# Design review: a minibinder for an HTH hxlR-type protein

The target was an HTH hxlR-type domain-containing protein from Vulcanimicrobium alpinum: MRATRRRPRNPGSRAPVVIREGDLMTPLELPDAVATLFASPPPDDCPVQRAIDQIADKWKLRILLALSRDGVVRFRELQRRLDGVSQKVLTSALRELERDGLVTRTAYAEIPPRVEYRASERCASLLPILAQLQEWASRG

The starting design was a 75-residue minibinder: PSEEKAEEFKEELQELAEDEDISDDSHDFIMKIIENLDKGGGPIPPPEKLTEEQLEILEQVFDDLSPEEFEEYLQ

Backbone model:
Amino acid sequence: MRATRRRPRNPGSRAPVVIREGDLMTPLELPDAVATLFASPPPDDCPVQRAIDQIADKWKLRILLALSRDGVVRFRELQRRLDGVSQKVLTSALRELERDGLVTRTAYAEIPPRVEYRASERCASLLPILAQLQEWASRG
Amino acid sequence: PSEEKAEEFKEELQELAEDEDISDDSHDFIMKIIENLDKGGGPIPPPEKLTEEQLEILEQVFDDLSPEEFEEYLQ
Repeated sequence: MRATRRRPRNPGSRAPVVIREGDLMTPLELPDAVATLFASPPPDDCPVQRAIDQIADKWKLRILLALSRDGVVRFRELQRRLDGVSQKVLTSALRELERDGLVTRTAYAEIPPRVEYRASERCASLLPILAQLQEWASRG
Repeated sequence: PSEEKAEEFKEELQELAEDEDISDDSHDFIMKIIENLDKGGGPIPPPEKLTEEQLEILEQVFDDLSPEEFEEYLQ
């Protein structure tokens, strides 16, 4: 009997996914919010695909995790933690993450100026999802 | 402040000026700073009048400087 994996679900979720368990098919409940994953044809602007695109980069995920762990970080400190990232690549990644609402940049007009980066509240809400994704990937 | 350090700053600034993603105003700002380091050009605007992009440029290049050193190079 092959074991099946079930996605974590919110209470009250009602949309099943069929998972094979040996020779029998059993429904697996899905949250209603993911029903568009099964649309035919799939939408070009899928919210899940858009979220993946916002973080699916060698440096972007590492940046978000470093900021979430360390709080407020300056550019060169972040660059040191991300061994091997160039100044140009890090600058571009931070701009994109800020545009996507995952990083907050705060500039202080001190002498010399100080610029700080932090994970946004939107990023913080993503962390439990990333933890579940990591656990899923580790078991597969 | 040493001339070797000023040359290092100019090299970093020149690299930033080649970035196609910065605004024209920030490109001009960088070139003014290079001129100031090289020939004693006029002072740059105070940090309160700079854009966030310009503040970021200054922080990336000069973050190691004390306030006194920063003013010495950039008046």

The target site combined a helical region bearing Arg76 and Arg95, strands bearing Arg105, Ala107 and Val115, and a largely nonpolar loop from Ala109 to Pro113. Binder helix 3 supplied most of the starting contacts, with helix 4 lying against the target loop.

All structures and binding outcomes here came from a predictive model, and none was measured in an experiment. Each binder mutant was made from, and compared with, the best design so far, called the reference.

## Helix 3 and the loop that follows it

D63F replaced a binder loop aspartate that formed a salt bridge with target Arg76. Computed binding went up, and this mutant became the reference. Phe63 lay against both Arg74 and Arg76 of the target. An aromatic ring can rest along an arginine side chain, which may have been worth more here than the charge pair.

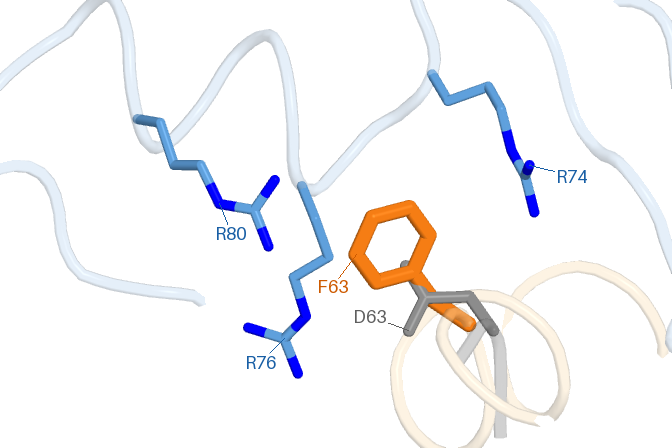
D63F near target Arg74, Arg76 and Arg80, with the old side chain gray, the new one orange and target residues blue. These views use one predicted model apiece and draw its polar contacts as dashes; the text goes by what most predictions agree on, which may be fewer bonds.

E53Q neutralized a helix 3 glutamate paired with target Arg95. The swap was predicted to be harmless but brought no gain, and it was not kept. Gln53 only grazed the arginine, suggesting that this particular salt bridge contributed little.

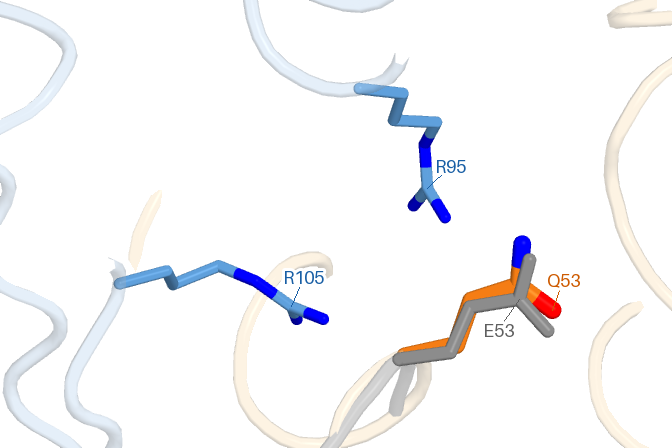
E53Q beside target Arg95 and Arg105.

Q60E+F63E introduced two acids. Binder Gln60 had touched target Phe75 and made hydrogen bonds with Arg76, Gln87 and Thr91, while Phe63 had rested on target Arg74 and Arg76. The mutant was a far poorer predicted binder, and the model could not place it reliably. Extra negative charge evidently did not suffice near these arginines, though neither swap could be blamed alone.

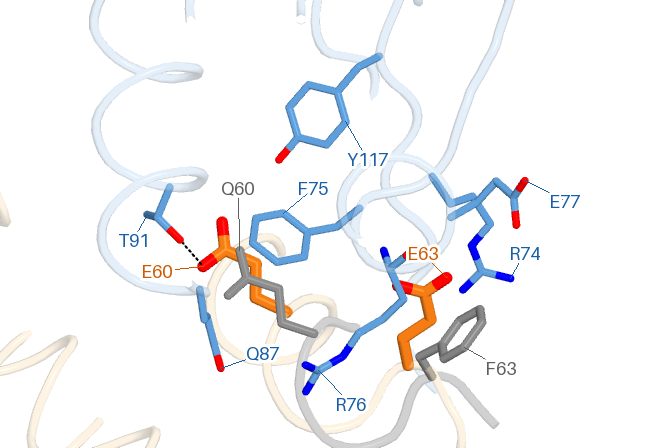
Q60E+F63E among target residues including Arg74, Phe75, Arg76 and Gln87.

## Along the target's nonpolar loop

E71K reversed the charge of a helix 4 residue that just brushed target Ile111. The modelled interaction got stronger, and Lys71 joined Phe63 in the reference. The lysine settled against Ile111, plausibly through its hydrocarbon stem. Easing repulsion within the very acidic binder was another possible benefit.

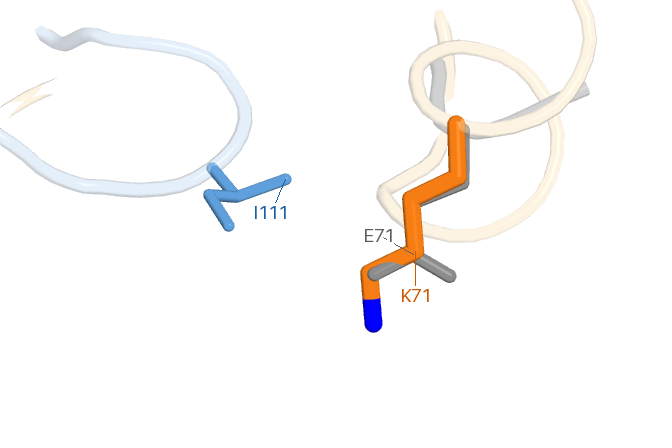
E71K next to target Ile111.

L55F enlarged a helix 3 leucine seated against target Ala107, Ala109 and Pro113. Computed binding fell sharply. The ring kept those partners and added target Val115, and binder Glu56 gained a salt bridge to target Arg95. However, binder Asp19, Glu52 and Phe70 lost their respective contacts with target Arg95, Ala107 and Pro113. The extra bulk probably shifted the binder on the site.

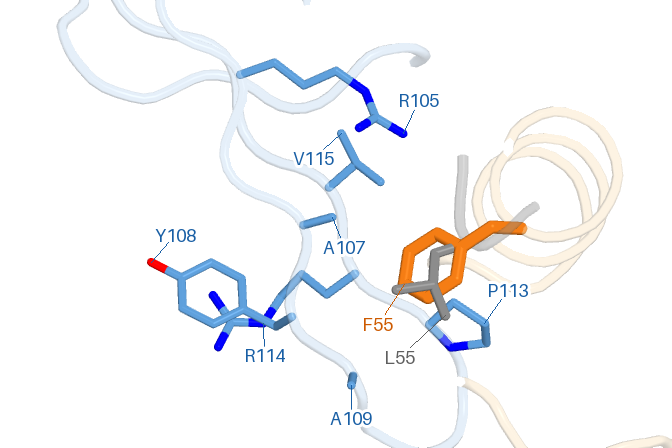
L55F with target residues including Ala107, Ala109, Pro113 and Val115.

## Facing the target's helices

D19E+F63L lengthened the binder aspartate paired with target Arg95 and removed the ring lying on target Arg74 and Arg76. The pair was predicted to be very harmful. Glu19 held no lasting contact, binder Glu56 took up the arginine it had left, and Leu63 reached only target Arg76. Either the acid's length or the ring's breadth could have mattered.

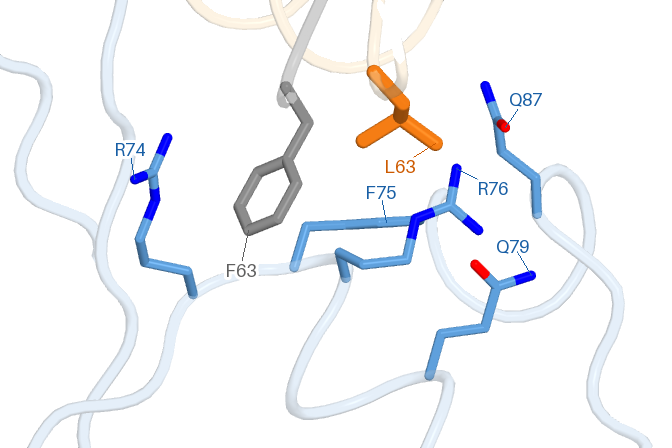
F63L near target Arg74, Phe75 and Arg76.

Q60M replaced the binder glutamine that touched target Phe75 and hydrogen-bonded with Arg76 and Gln87. Computed binding stayed about level, so the reference kept Gln60. Methionine preserved the Phe75 contact and the backbone hydrogen bond with Arg76, which suggested that the lost bond to Gln87 was dispensable.

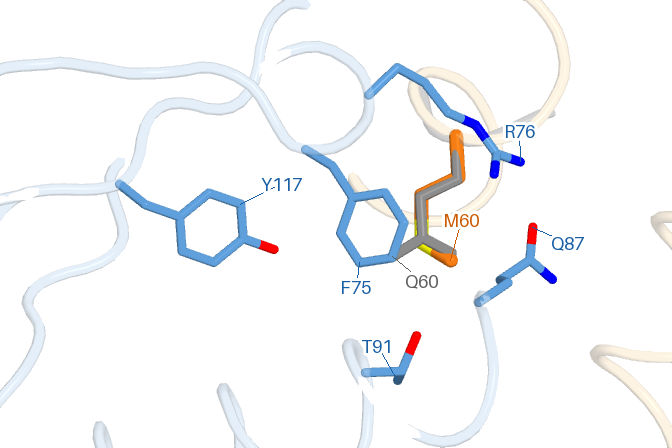
Q60M with target Phe75, Arg76, Gln87, Thr91 and Tyr117.

## Helix 3 across the target's strands and loop

E53Y+L55Q changed a binder glutamate at the fringe of target Arg95 and Arg105, along with the leucine on target Ala107, Ala109 and Pro113. The modelled interaction became much weaker, and no dependable arrangement emerged. A polar amide on that nonpolar patch was a plausible cause, but the tyrosine could also have contributed.

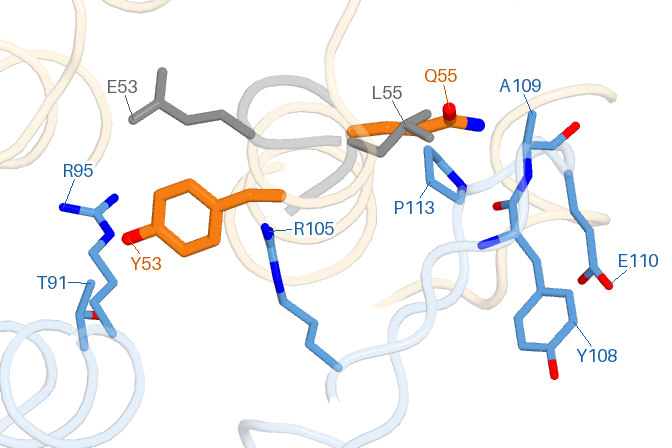
E53Y+L55Q overlaid on the reference pose, near target Arg95, Arg105, Ala109 and Pro113.

L55N put a small amide in place of the same leucine, on the same target patch. This made a far poorer predicted binder. Asn55 retained only target Pro113. Binder Pro47 also came to touch that proline, while binder Glu52, Phe63 and Pro67 lost contacts. Taken with L55F, the result implied that the patch needed both leucine's nonpolar surface and roughly its size.

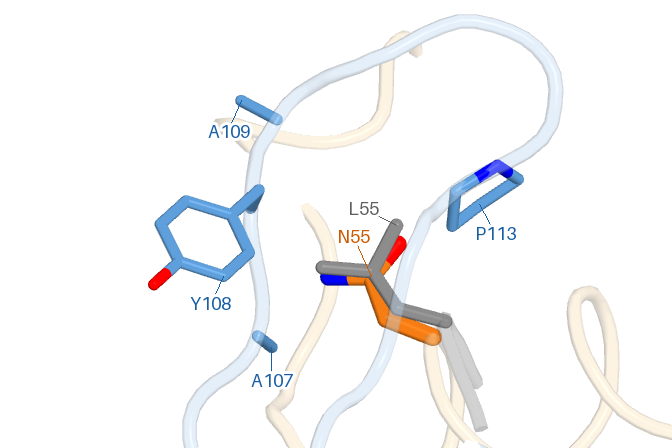
L55N facing target Ala107, Tyr108, Ala109 and Pro113.

E12K+L58K placed lysines at binder Glu12, which reached from helix 1 to target Arg76 and Gln87, and at binder Leu58, which leaned on target Pro113. Computed binding dropped steeply, leaving the binder's position uncertain. Repulsion from the arginine and the loss of a nonpolar contact were both reasonable explanations.

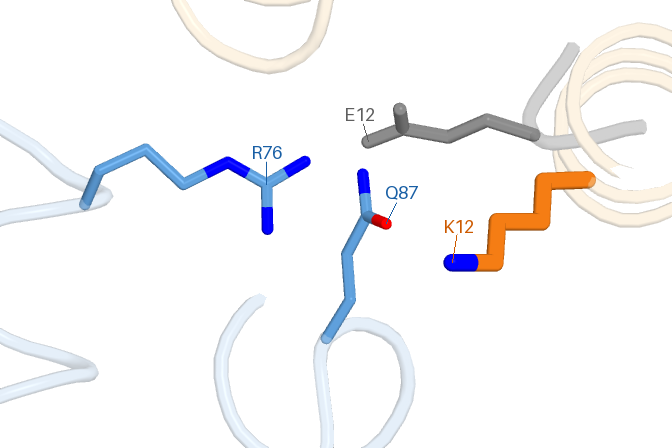
E12K overlaid on the reference pose, beside target Arg76 and Gln87.

E53L+E59Y removed two binder acids. Glu53 had skimmed target Arg95 and Arg105, whereas Glu59 had paired with target Arg74, lain along Pro113 to Val115 and hydrogen-bonded to the Val115 backbone. Together the swaps were predicted to do great harm, and the model found no convincing placement. The richer contacts of Glu59 made its loss the likelier cause.

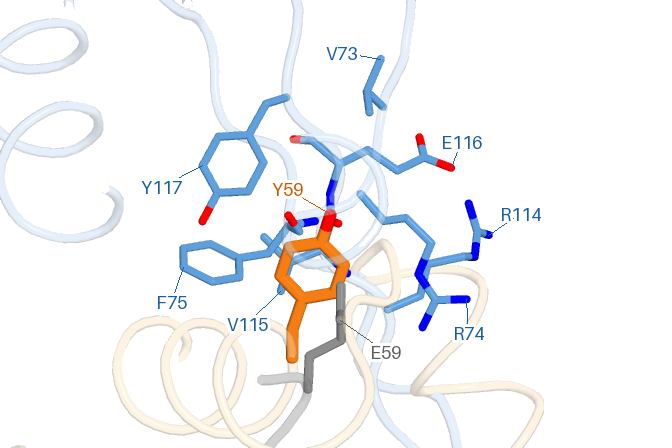
E59Y overlaid on the reference pose, near target Arg74, Arg114 and Val115.

E52Q took the charge from a binder glutamate that bridged to target Arg105 and touched Ala107. The modelled interaction weakened. Gln52 kept the alanine contact but lost the salt bridge, and binder Phe63 slipped off target Arg74. Since glutamine and glutamate are similar in shape, the charge was probably what counted.

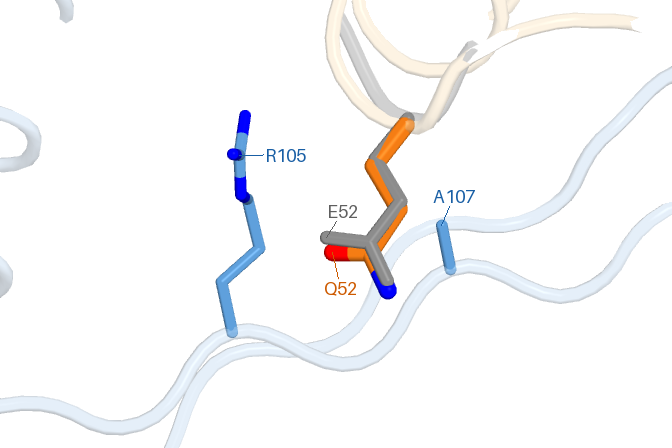
E52Q beside target Arg105 and Ala107.

E59K reversed the charge of the binder glutamate that engaged target Arg74 and the Val115 backbone. Computed binding went far down, with no trustworthy complex to inspect. Lysine would be expected to repel the arginine, and its charged amine could not accept a backbone hydrogen bond.

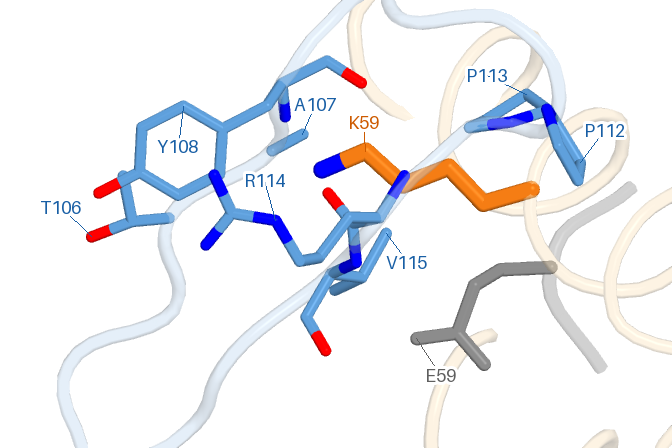
E59K overlaid on the reference pose, near target Pro113, Arg114 and Val115.

L55V+Q60S shortened two binder side chains, the leucine on target Ala107, Ala109 and Pro113 and the glutamine by target Phe75, Arg76 and Gln87. The result was a much poorer predicted binder that could not be positioned with confidence. Either smaller residue may have fallen short of its partners.

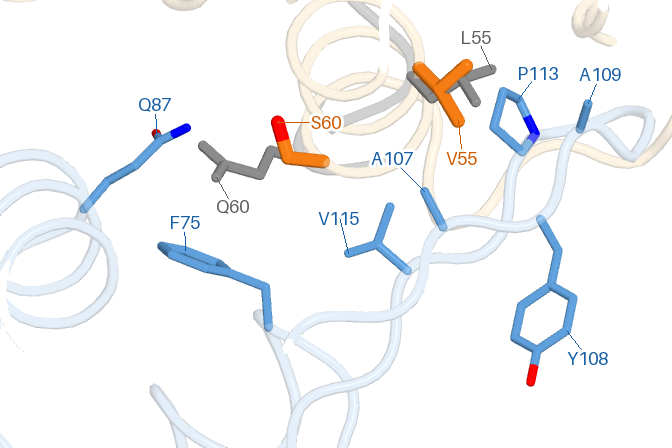
L55V+Q60S overlaid on the reference pose, near target Phe75, Gln87, Ala107 and Ala109.

F62Y added a hydroxyl to a helix 3 ring in marginal contact with target Pro112. It was predicted to be harmful. Tyr62 made no persistent target contact, while binder Asp21 gained a salt bridge to target Arg95. These contacts did not explain the decline.

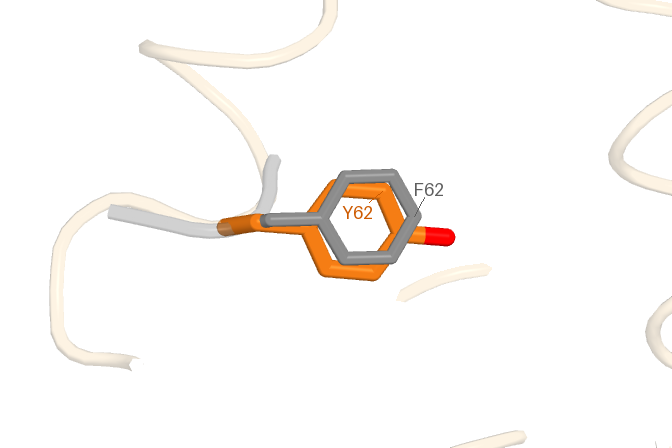
F62Y, with no target residue near enough to be drawn.

## Around target Arg74 and Arg95

E59D+Q60M shortened the binder acid that engaged target Arg74 and Pro113 to Val115, and replaced the glutamine by target Phe75, Arg76 and Gln87. Computed binding rose, and both swaps entered the reference. Asp59 gave up target Pro113 but kept the salt bridge and backbone hydrogen bond, and Met60 still met target Phe75 and Arg76. Binder Asp21 gained a bridge to target Arg95, and binder Phe63 reached target Glu77. Because Q60M alone had been neutral, the shorter acid probably improved the fit, perhaps in concert with the methionine.

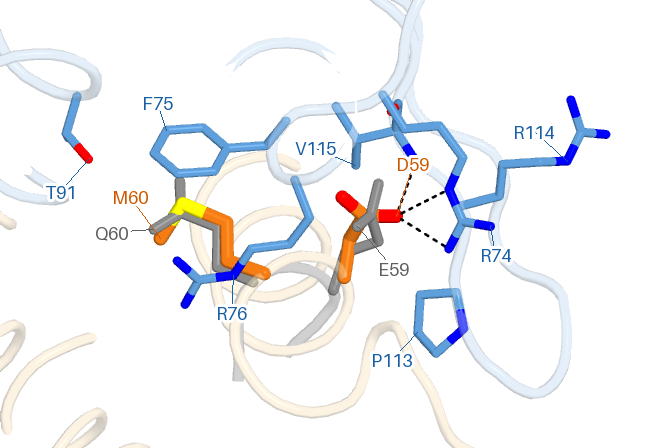
E59D+Q60M with target residues including Arg74, Phe75, Arg76 and Val115.

D19N turned the binder loop aspartate paired with target Arg95 into its neutral amide. The modelled interaction got far weaker, and the binding arrangement was unresolved. So large an effect from so similar a shape pointed to the charge, although the failure of Glu19 to hold this bridge earlier suggested that length mattered too.

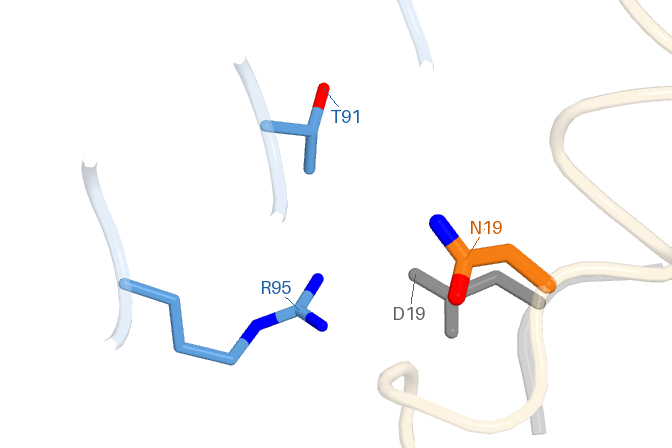
D19N overlaid on the reference pose, beside target Thr91 and Arg95.

E56L+D59Y replaced binder Glu56, which bonded with target Arg105 and Tyr117, and binder Asp59, which held target Arg74 and the Val115 backbone. Computed binding went down heavily, and the model settled on no reliable complex. Removing salt bridges to both arginines was the likely reason, with each swap's share unknown.

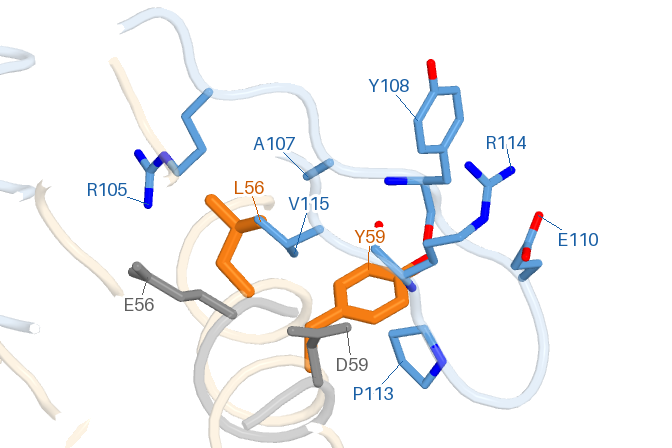
E56L+D59Y overlaid on the reference pose, near target Arg105, Arg114 and Val115.

## The whole interface

The best design carried E59D+Q60M+F63 in helix 3 and its following loop, the Phe63 coming from D63F, together with E71K in helix 4. It had a confidently modelled interface and was a far better predicted binder than the start: PSEEKAEEFKEELQELAEDEDISDDSHDFIMKIIENLDKGGGPIPPPEKLTEEQLEILDMVFFDLSPEEFKEYLQ

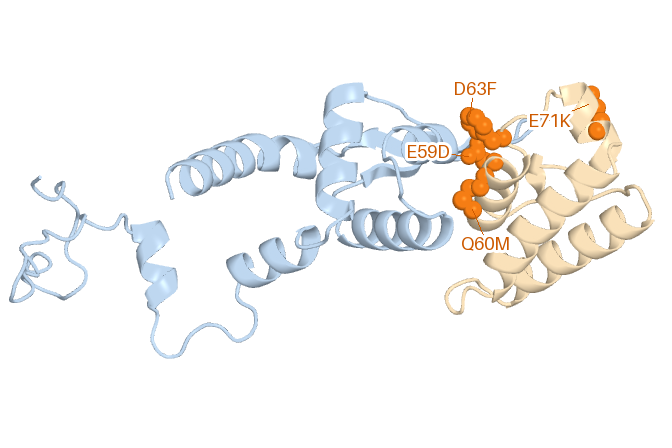
The final complex, with the target pale blue, the binder pale orange and side chains that differ from the start as orange spheres.

The predictions favored precisely placed acids facing the target's arginines. The best-supported pairs were binder Asp19 with target Arg95, binder Glu52 with target Arg105, and binder Asp59 with target Arg74. Binder Glu12 and Glu56 also formed salt bridges, but were changed only alongside other residues. The charge at binder position 53 appeared optional.

Among these acids, the predictions favored well-fitted nonpolar contacts: binder Leu55 on target Ala107, Ala109 and Pro113, and binder Phe63 across target Arg74 and Arg76. Either glutamine or methionine served at binder position 60, and lysine was preferred to glutamate at 71. Binder Pro47, Leu58, Pro67 and Phe70 covered the target loop, though none was tested alone.

The binder changes to avoid, by these predictions, were a bulkier or polar residue at 55, a positive charge at 59, neutral amides at 19 or 52, and tyrosine at 62. Tyrosine at 59, lysines at 12 and 58, glutamates at 60 and 63, and smaller residues at 55 and 60 also fared badly, but were seen only in double mutants.